A phenylalanine sits on a helix of the YlqD protein, its aromatic ring flanked in sequence by a glutamine and a lysine. This mix of oily and polar side chains is the target surface for a helical minibinder of 65 residues.

Target sequence: MKCIRKASVKHVLTSTKRAELTRSFEEEKVQLEREIKQLEFQYHHAQKKTPSQMVPSLKEKFDHEINRRQEKQQSLQFKMDQLNHLTEGSELFFEMTDVLIDVEVGSKWVSAENALTIVVKDGVVHEIRESENRET

Starting binder: SEERLKAMLRQYERFEQRFIRIVRQMIENRRREGRSDPEDLRDAIREIEERLYFLEARAEQIMRQ

In silico complex, binder last:
């Protein structure tokens, strides 16, 4: 009998994967810096067209958008720092997916909360592991 | 040592709960300002999840040591 089970997909941190992640993080860093500068310029321009009694409300809206990007910058820096401390061979969570498994008389019953782990290395399934520890 | 690893996992769980609380607070603040955008909510959750994924990898690395 076929049953659906959750699987946690993790990727091995190879030199290729590290280079890929590093490039992606650097691109995001540049984009966030650009977006903040654009918001600052837009605020400066809009401020000149806004009655003085309405400027605090205008500033609050632009500050909110800038703060959101600054929070993303902090999160990005955290991820870059953690990546720098990870050794090759580390396993990084990528996604949850569904898999079909065979369940028969005599099979060990595994609750839906205990997902399989699928380890992918450079695009190839490297290992499939029964999860004895929950990820939550 | 096994006791050190258990202590690190408990710190990881507390750190995760702190992040979730911060994200919920950020979402609530945006709602009070009249901004409720499902895309913003998804982005905030994704940011928290990605940081937790890296912390999990670091915890596993420490357990191997």
């Amino acid at each position: 009998m076929k049953c659906i089970r959750k699987a946690s997909v993790k990727h091995v941190l190879t030199s290729t994967k590290r280079a890929e992640l590093t490039r992606s993080f650097e691109e995001e860093k540049v984009q966030l810096e650009r977006e903040i500068k654009q918001l600052e310029f837009q605020y400066h321009h809009a401020q000149k067209k806004t009655p003085s009694q309405m400027v605090p409300s205008l500033k609050e809206k632009f500050d909110h958008e800038i703060n959101r990007r600054q929070e993303k910058q902090q999160s990005l820096q955290f991820k870059m720092d953690q990546l720098n401390h990870l050794t090759e061979g580390s396993e990084l969570f990528f996604e949850m997916t569904d898999v079909l498994i065979d369940v028969e008389v005599g099979s060990k019953w595994v609750s839906a909360e205990n997902a399989l782990t699928i380890v992918v290395k450079d695009g190839v399934v490297h290992e499939i592991r029964e999860s004895e520890n929950r990820e939550t | 040592s096994e006791e050190r690893l258990k202590a690190m996992l408990r710190q990881y769980e507390r750190f995760e709960q702190r992040f979730i609380r911060i994200v919920r607070q950020m979402i609530e603040n945006r709602r009070r300002e009249g901004r409720s955008d499902p895309e913003d909510l998804r982005d905030a959750i994704r940011e928290i999840e990605e940081r937790l994924y890296f912390l999990e990898a670091r915890a596993e690395q420490i357990m191997r040591q």

That phenylalanine is target F78, and the binder's second helix lies against it. Every structure and every effect on binding here comes from computation, not from experiment. Each variant is made from the baseline, the best design so far, and its mutations carry forward only if it improves on that baseline.

## Variant 1

Binder R35, in the loop, has no steady target contact, while A57 rests on target L86. Briefly: what do R to Y at position 35 and A to Y at position 57 do to binding?

Prediction: They impair it, and the starting design remains the baseline. The variant cannot be placed reliably on the target. Tyrosine may be too bulky for alanine's spot, but either mutation could be responsible.

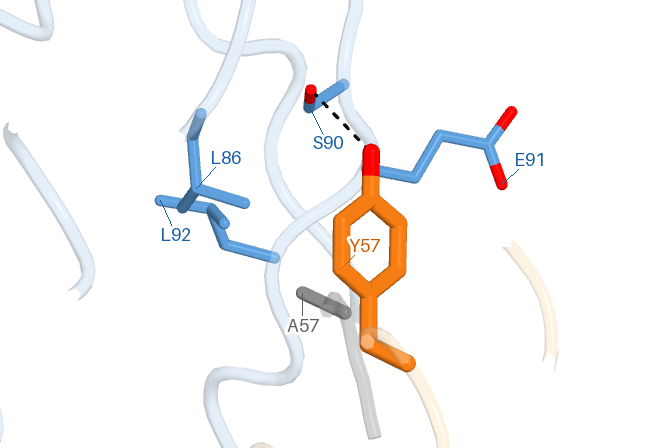
A to Y at position 57, with the old side chain gray, the new one orange, and target L86, S90, E91 and L92 blue. Only one of the repeated predictions is pictured each time, with dashes for its possible hydrogen bonds; the text goes by what most predictions agree on, which may be fewer bonds.

## Variant 2

Binder D40 forms a salt bridge with target R68, and binder R51 lies against target S75, F78 and K79. Do D to Y at position 40 and R to F at position 51 make the binder less effective?

Prediction: No, about equally effective, so neither is kept. The binding geometry is uncertain, and a gain at one position could be hiding a loss at the other.

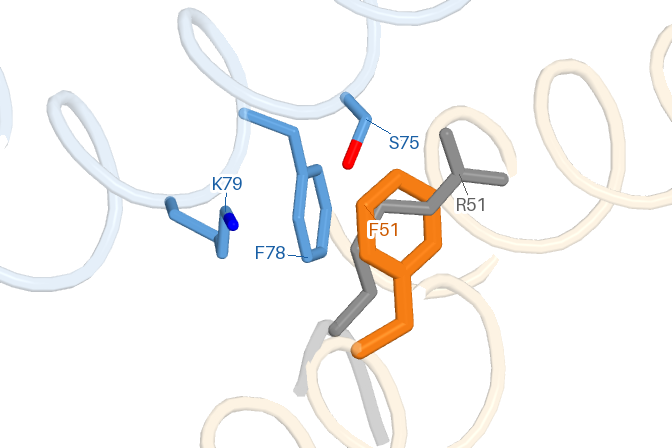
R to F at position 51, beside target S75, F78 and K79.

## Variant 3

Binder R30 has no regular partner on the target, whereas R51 meets target S75, F78 and K79. With R to K at position 30 and R to W at position 51, does the binder hold on more tightly?

Prediction: Seemingly not; its grip loosens, and the baseline stands. No dependable structure emerges. Tryptophan's large, rigid rings may fit poorly, though their effect is not isolated.

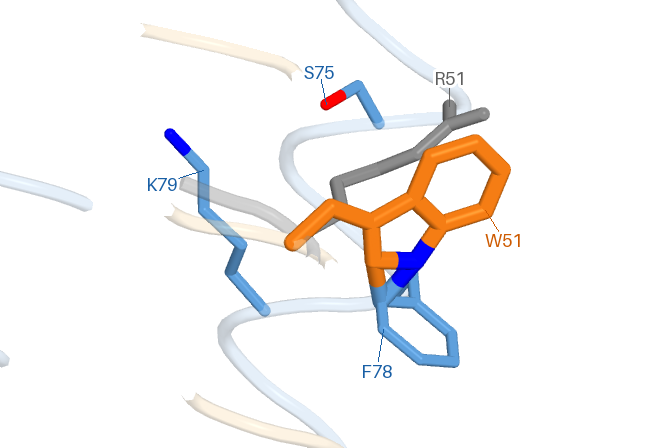
R to W at position 51, near target S75, F78 and K79.

## Variant 4

Binder R58 hydrogen-bonds to target Q82 and lies along Q82, H85 and L86. Briefly: what does R to K at position 58 do to binding?

Prediction: It impairs it, so arginine stays. Lysine's contacts are uncertain. Since both residues are positive, the difference probably lies in arginine's broad, flat tip or its hydrogen bonding.

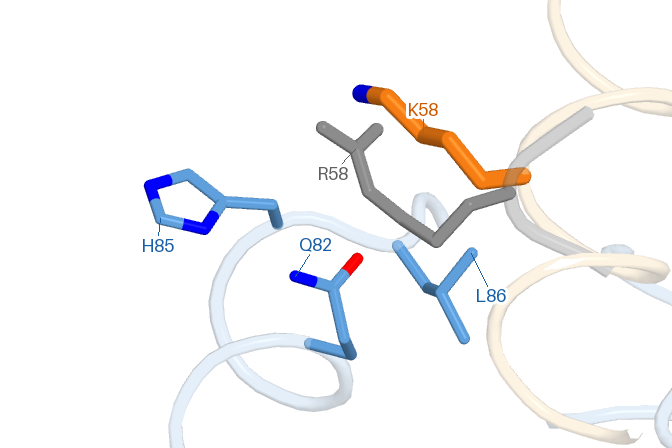
R to K at position 58, beside target Q82, H85 and L86.

## Variant 5

Binder F54 nestles among target F25, K79, Q82, L83, L86 and L92, while binder R30 makes no lasting contact. Do R to H at position 30 and F to D at position 54 render the binder less effective?

Prediction: Yes, less effective, and both are dropped. No trustworthy placement results. Aspartate is the likelier culprit, since burying a charge among largely oily neighbours is costly.

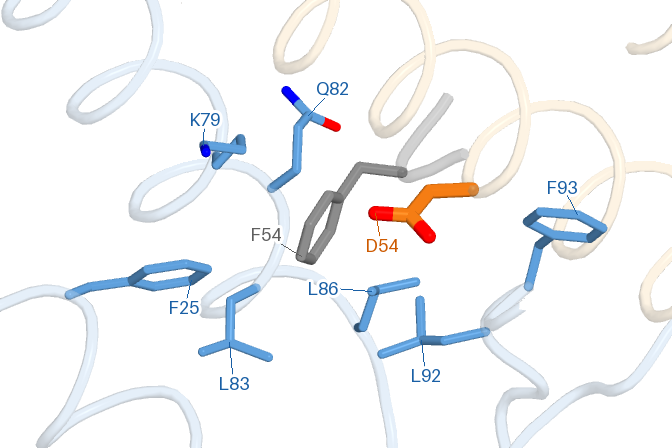
F to D at position 54, overlaid on the baseline's pose, among target F25, L83, L86 and L92.

## Variant 6

Binder L55 touches target F78. Does the variant with L to V at position 55 hold the target more tightly?

Prediction: Seemingly not; its grip stays similar, and leucine remains. Valine's contacts are unresolved, but the position appears to tolerate a smaller hydrophobic side chain.

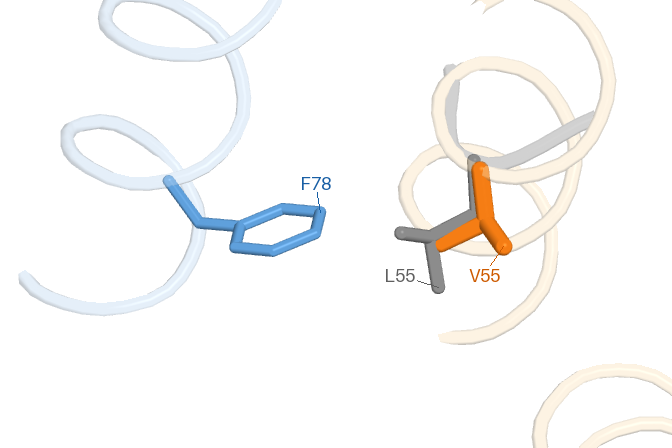
L to V at position 55, next to target F78.

## Variant 7

Binder F54 fills the patch around target F25, L83 and L92, and binder R58 meets target Q82, H85 and L86. Briefly: how do F to L at position 54 and R to M at position 58 affect binding?

Prediction: They impair it and are set aside. The arrangement of the complex is unclear. Leucine may underfill the patch, and methionine cannot reproduce arginine's hydrogen bond to Q82; either could matter.

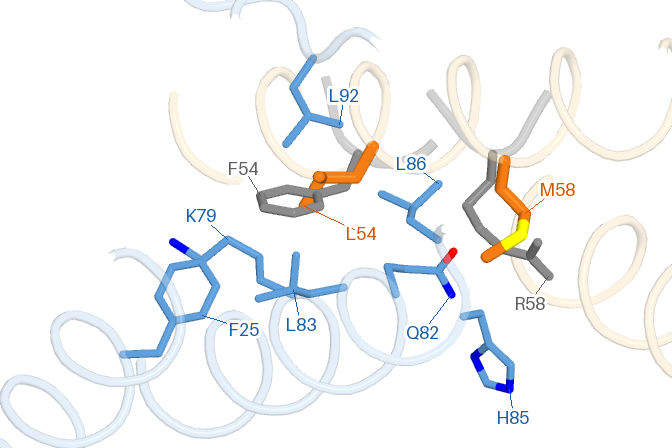
F to L at position 54 and R to M at position 58, with target F25, Q82, L83, H85, L86 and L92.

## Variant 8

Binder R35 has no stable hold on the target. Does R to L at position 35 make the binder less effective?

Prediction: No; about equally effective, leaving the baseline unchanged. Leucine finds no steady partner either, which probably explains the indifference.

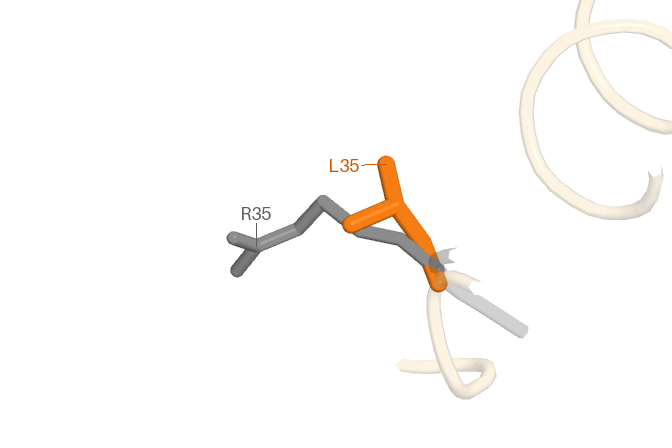
R to L at position 35, with the old binder overlaid on the new pose and no target residue near enough to draw.

## Variant 9

Binder L9 lacks a steady target contact, and Y53 leans on target F93. With L to Q at position 9 and Y to P at position 53, does the binder hold on more tightly?

Prediction: Seemingly yes, and this becomes the baseline. Q9 stays unengaged, P53 still meets F93, and the binder shifts on the target. Binder R30 gains a salt bridge to target E71, and binder R35 reaches target H64. Binder E47 escapes the like charge of target E28, while binder F54 loses touch with target L86.

Proline usually disturbs a helix, so it may drive a useful repositioning here, but the two mutations cannot be separated.

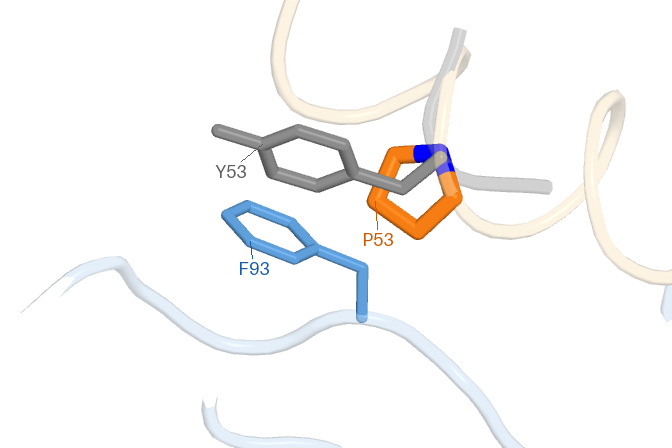
Y to P at position 53, beside target F93.

## Variant 10

Binder R51 now rests against target S75 and F78. Briefly: what does R to M at position 51 do to binding?

Prediction: It improves it greatly, and M51 joins the baseline. Methionine touches the same residues. On the binder's first helix, Q11 gains a hydrogen bond to target H85 and R18 settles against target F78, although binder R58 slips off target Q82.

A flexible, uncharged chain probably suits the ring of F78 because it can pack there without pulling a charge away from water.

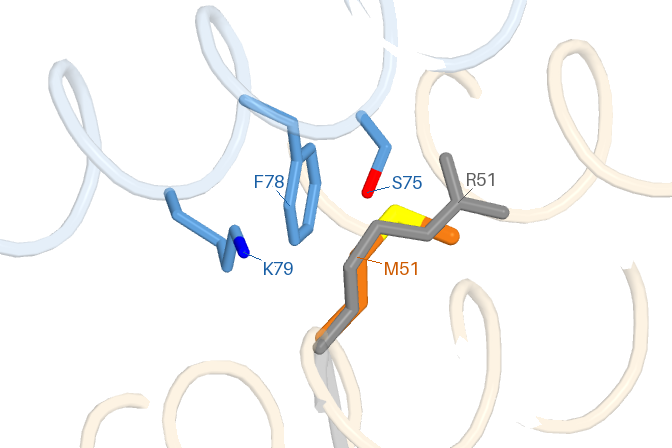
R to M at position 51, with target S75, F78 and K79.

## Variant 11

In this baseline, binder R35 touches and hydrogen-bonds to target H64, and binder F54 sits among target F25, K79, Q82, L83, L86 and L92. Do R to N at position 35 and F to E at position 54 render the binder less effective?

Prediction: Yes, far less effective, so neither is kept. No reliable complex is found. As with aspartate, an acid in the oily patch is the natural suspect, though replacing R35 may add to the cost.

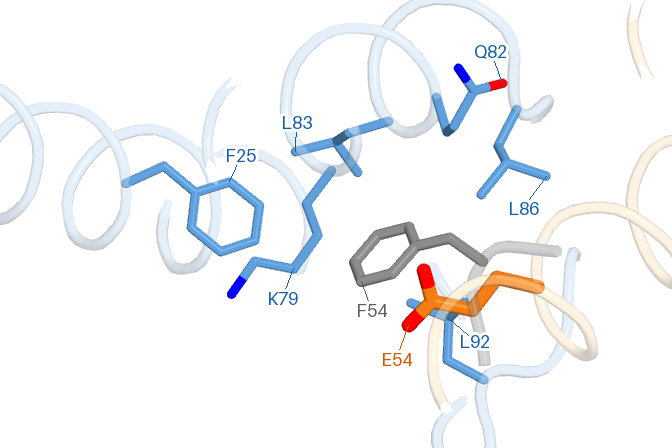
F to E at position 54, overlaid on the baseline's pose, among target F25, L83, L86 and L92.

## Variant 12

Binder E33 hydrogen-bonds to target H64 and N67. Does the variant with E to H at position 33 hold on more tightly?

Prediction: Seemingly not; its grip stays similar, and E33 remains. Histidine only grazes target E60. Binder R58 regains target Q82, while binder Q11 loses its hydrogen bond to target H85. The bonds made by E33 may be worth little because water can replace them.

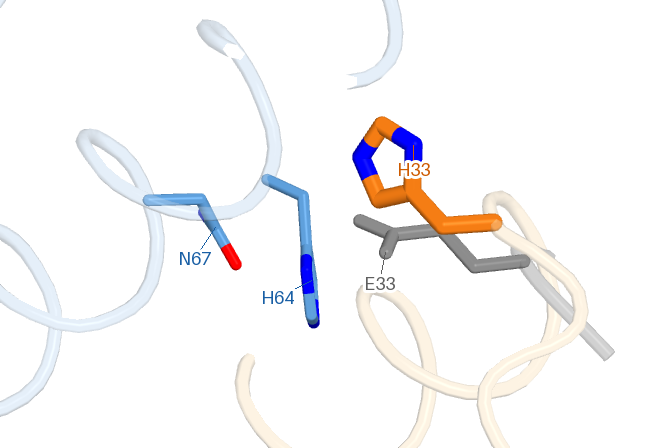
E to H at position 33, near target H64 and N67.

## Variant 13

Binder Q17 has no consistent target contact, and R58 lies on target H85 and L86. Briefly: how do Q to R at position 17 and R to F at position 58 affect binding?

Prediction: They improve it, and both enter the baseline. R17 finds no steady partner, while F58 covers H85 and L86. Among other adjustments, binder F15 meets target D81, and binder D43 loses its salt bridge to target R68.

An aromatic ring plausibly suits histidine and leucine better than a charged chain does, but a contribution from R17 cannot be excluded.

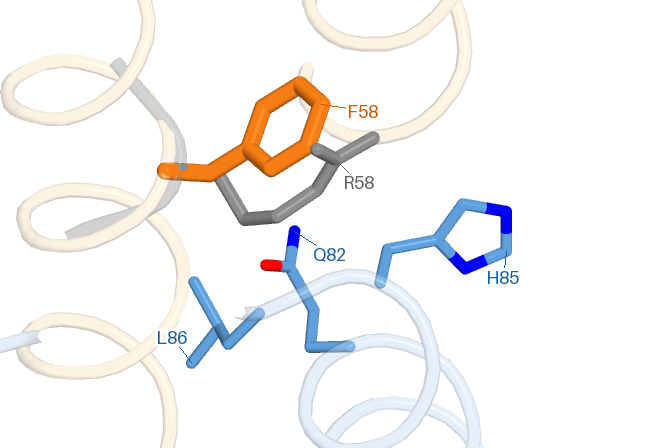
R to F at position 58, beside target Q82, H85 and L86.

## Variant 14

Binder Q11 touches target H85, while binder E47 lies against target K72 and hydrogen-bonds to S75. Do Q to L at position 11 and E to D at position 47 make the binder less effective?

Prediction: No; about equally effective, so the baseline holds. L11 keeps the H85 contact, and D47 forms a salt bridge with K72. Binder D43 gains bridges to target R68 and K72 as binder E33 loses its bridge to R68. These charge pairings appear roughly interchangeable.

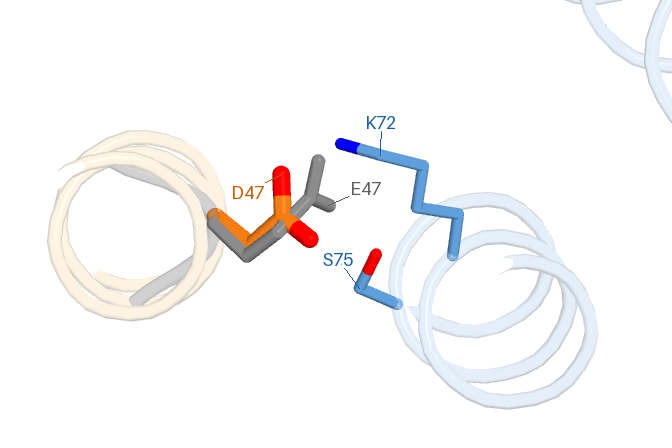
E to D at position 47, with target K72 and S75.

## Variant 15

Binder A57 sits against target L86. With A to Y at position 57 as its only mutation, does this variant hold on more tightly?

Prediction: Seemingly not; its grip loosens sharply, and alanine stays. Tyrosine reaches target S90 and L92 as well as L86, and binder E47 again approaches the like charge of target E28. The ring probably crowds the interface into a poorer fit, despite touching more of the target.

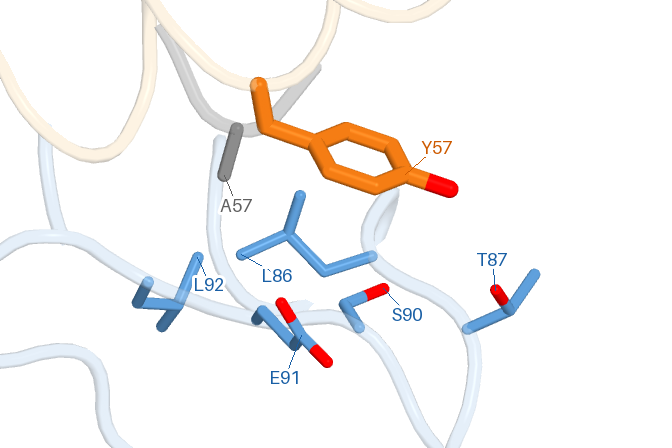
A to Y at position 57, among target L86, T87, S90, E91 and L92.

## Variant 16

Binder Q25 just brushes target E71, and binder M51 rests on target S75 and F78. Do Q to K at position 25 and M to D at position 51 render the binder less effective?

Prediction: Yes, much less effective, and both are discarded. K25 forms a salt bridge with E71, while D51 keeps F78 but loses S75. The cost of a short, charged side chain against the aromatic ring likely outweighs any benefit from the bridge.

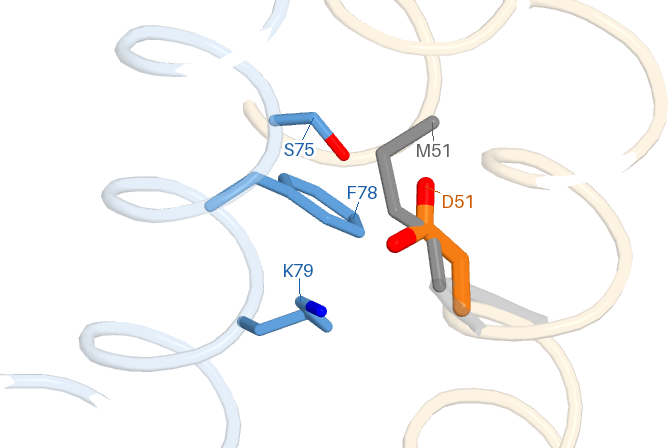
M to D at position 51, near target S75, F78 and K79.

## Variant 17

Binder E33 hydrogen-bonds to target H64 and pairs with R68, while binder E47 contacts target K72 and S75. Briefly: what do E to R at position 33 and E to G at position 47 do to binding?

Prediction: They have no clear effect, and neither is kept. R33 hydrogen-bonds to target H64 and N67, and G47 scarcely reaches S75. Binder D40 loses its salt bridge to target R68, but binder D43 picks up R68 and K72, suggesting that this polar region compensates by changing partners.

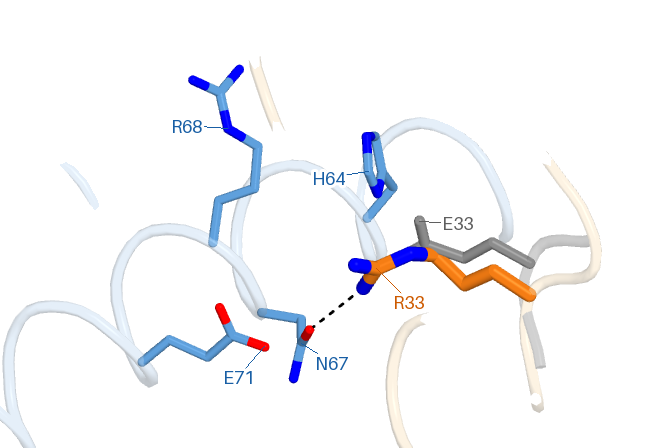
E to R at position 33, with target H64, N67, R68 and E71.

## Variant 18

Binder M51 lies against target S75 and F78. Does M to R at position 51, which restores the starting residue, make the binder less effective?

Prediction: Yes, far less effective, so methionine stays. Arginine touches both residues and adds hydrogen bonds to target S75 and the backbone of E71, while binder I22 loses contact with target Q74. The new bonds apparently cannot repay the cost of fitting a larger, charged group beside F78.

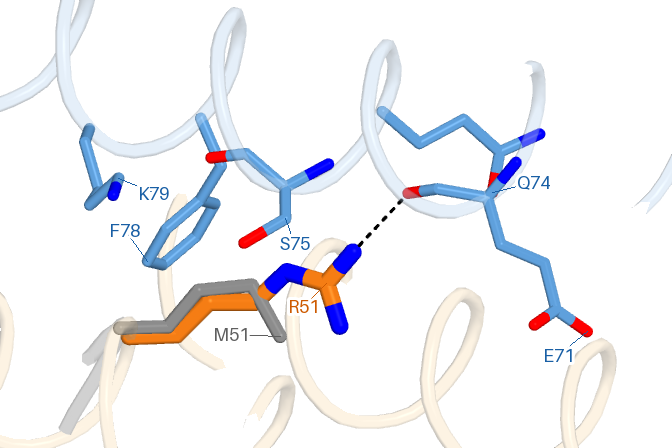
M to R at position 51, among target E71, Q74, S75, F78 and K79.

## What the predictions favor

The best design is variant 13, predicted to bind far better than the start. It carries L to Q at position 9, Q to R at position 17, R to M at position 51, Y to P at position 53 and R to F at position 58.

Final binder: SEERLKAMQRQYERFERRFIRIVRQMIENRRREGRSDPEDLRDAIREIEEMLPFLEAFAEQIMRQ

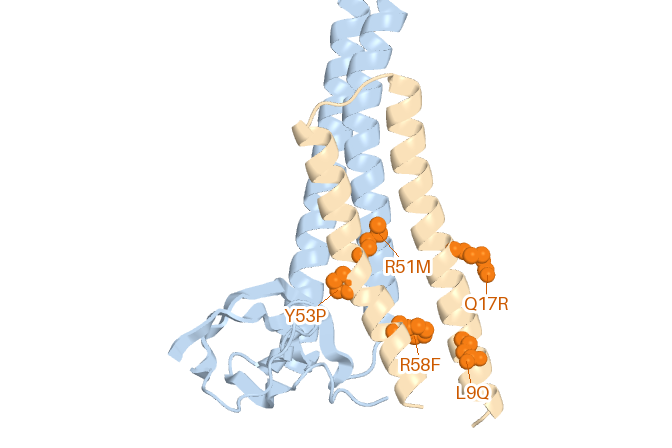
The final complex, with the target pale blue, the binder pale orange and the side chains that differ from the start as orange spheres.

The predictions favor a hydrophobic surround for target F78, supplied by binder F15, F19, I22, M51 and L55. The clearest preference is for methionine at position 51, tested alone in both directions against arginine. Oiliness may not be enough there, since the paired variants with phenylalanine or tryptophan bring no predicted gain. Position 55 accepts leucine or valine.

Further along the binder, they favor phenylalanine at 54 for the patch around target F25, L83 and L92, although every replacement comes with a second mutation. Against target L86, they favor a small residue at 57. Phenylalanine at 58, over target H85 and L86, and proline at 53, by target F93, each belong to a favored pair of mutations.

The polar contacts at binder positions 33 and 47 look forgiving, and rearranging their salt bridges brings little expected benefit. What the predictions disfavor is charge at 51 or 54, a bulky ring at 57, and lysine in place of arginine at 58.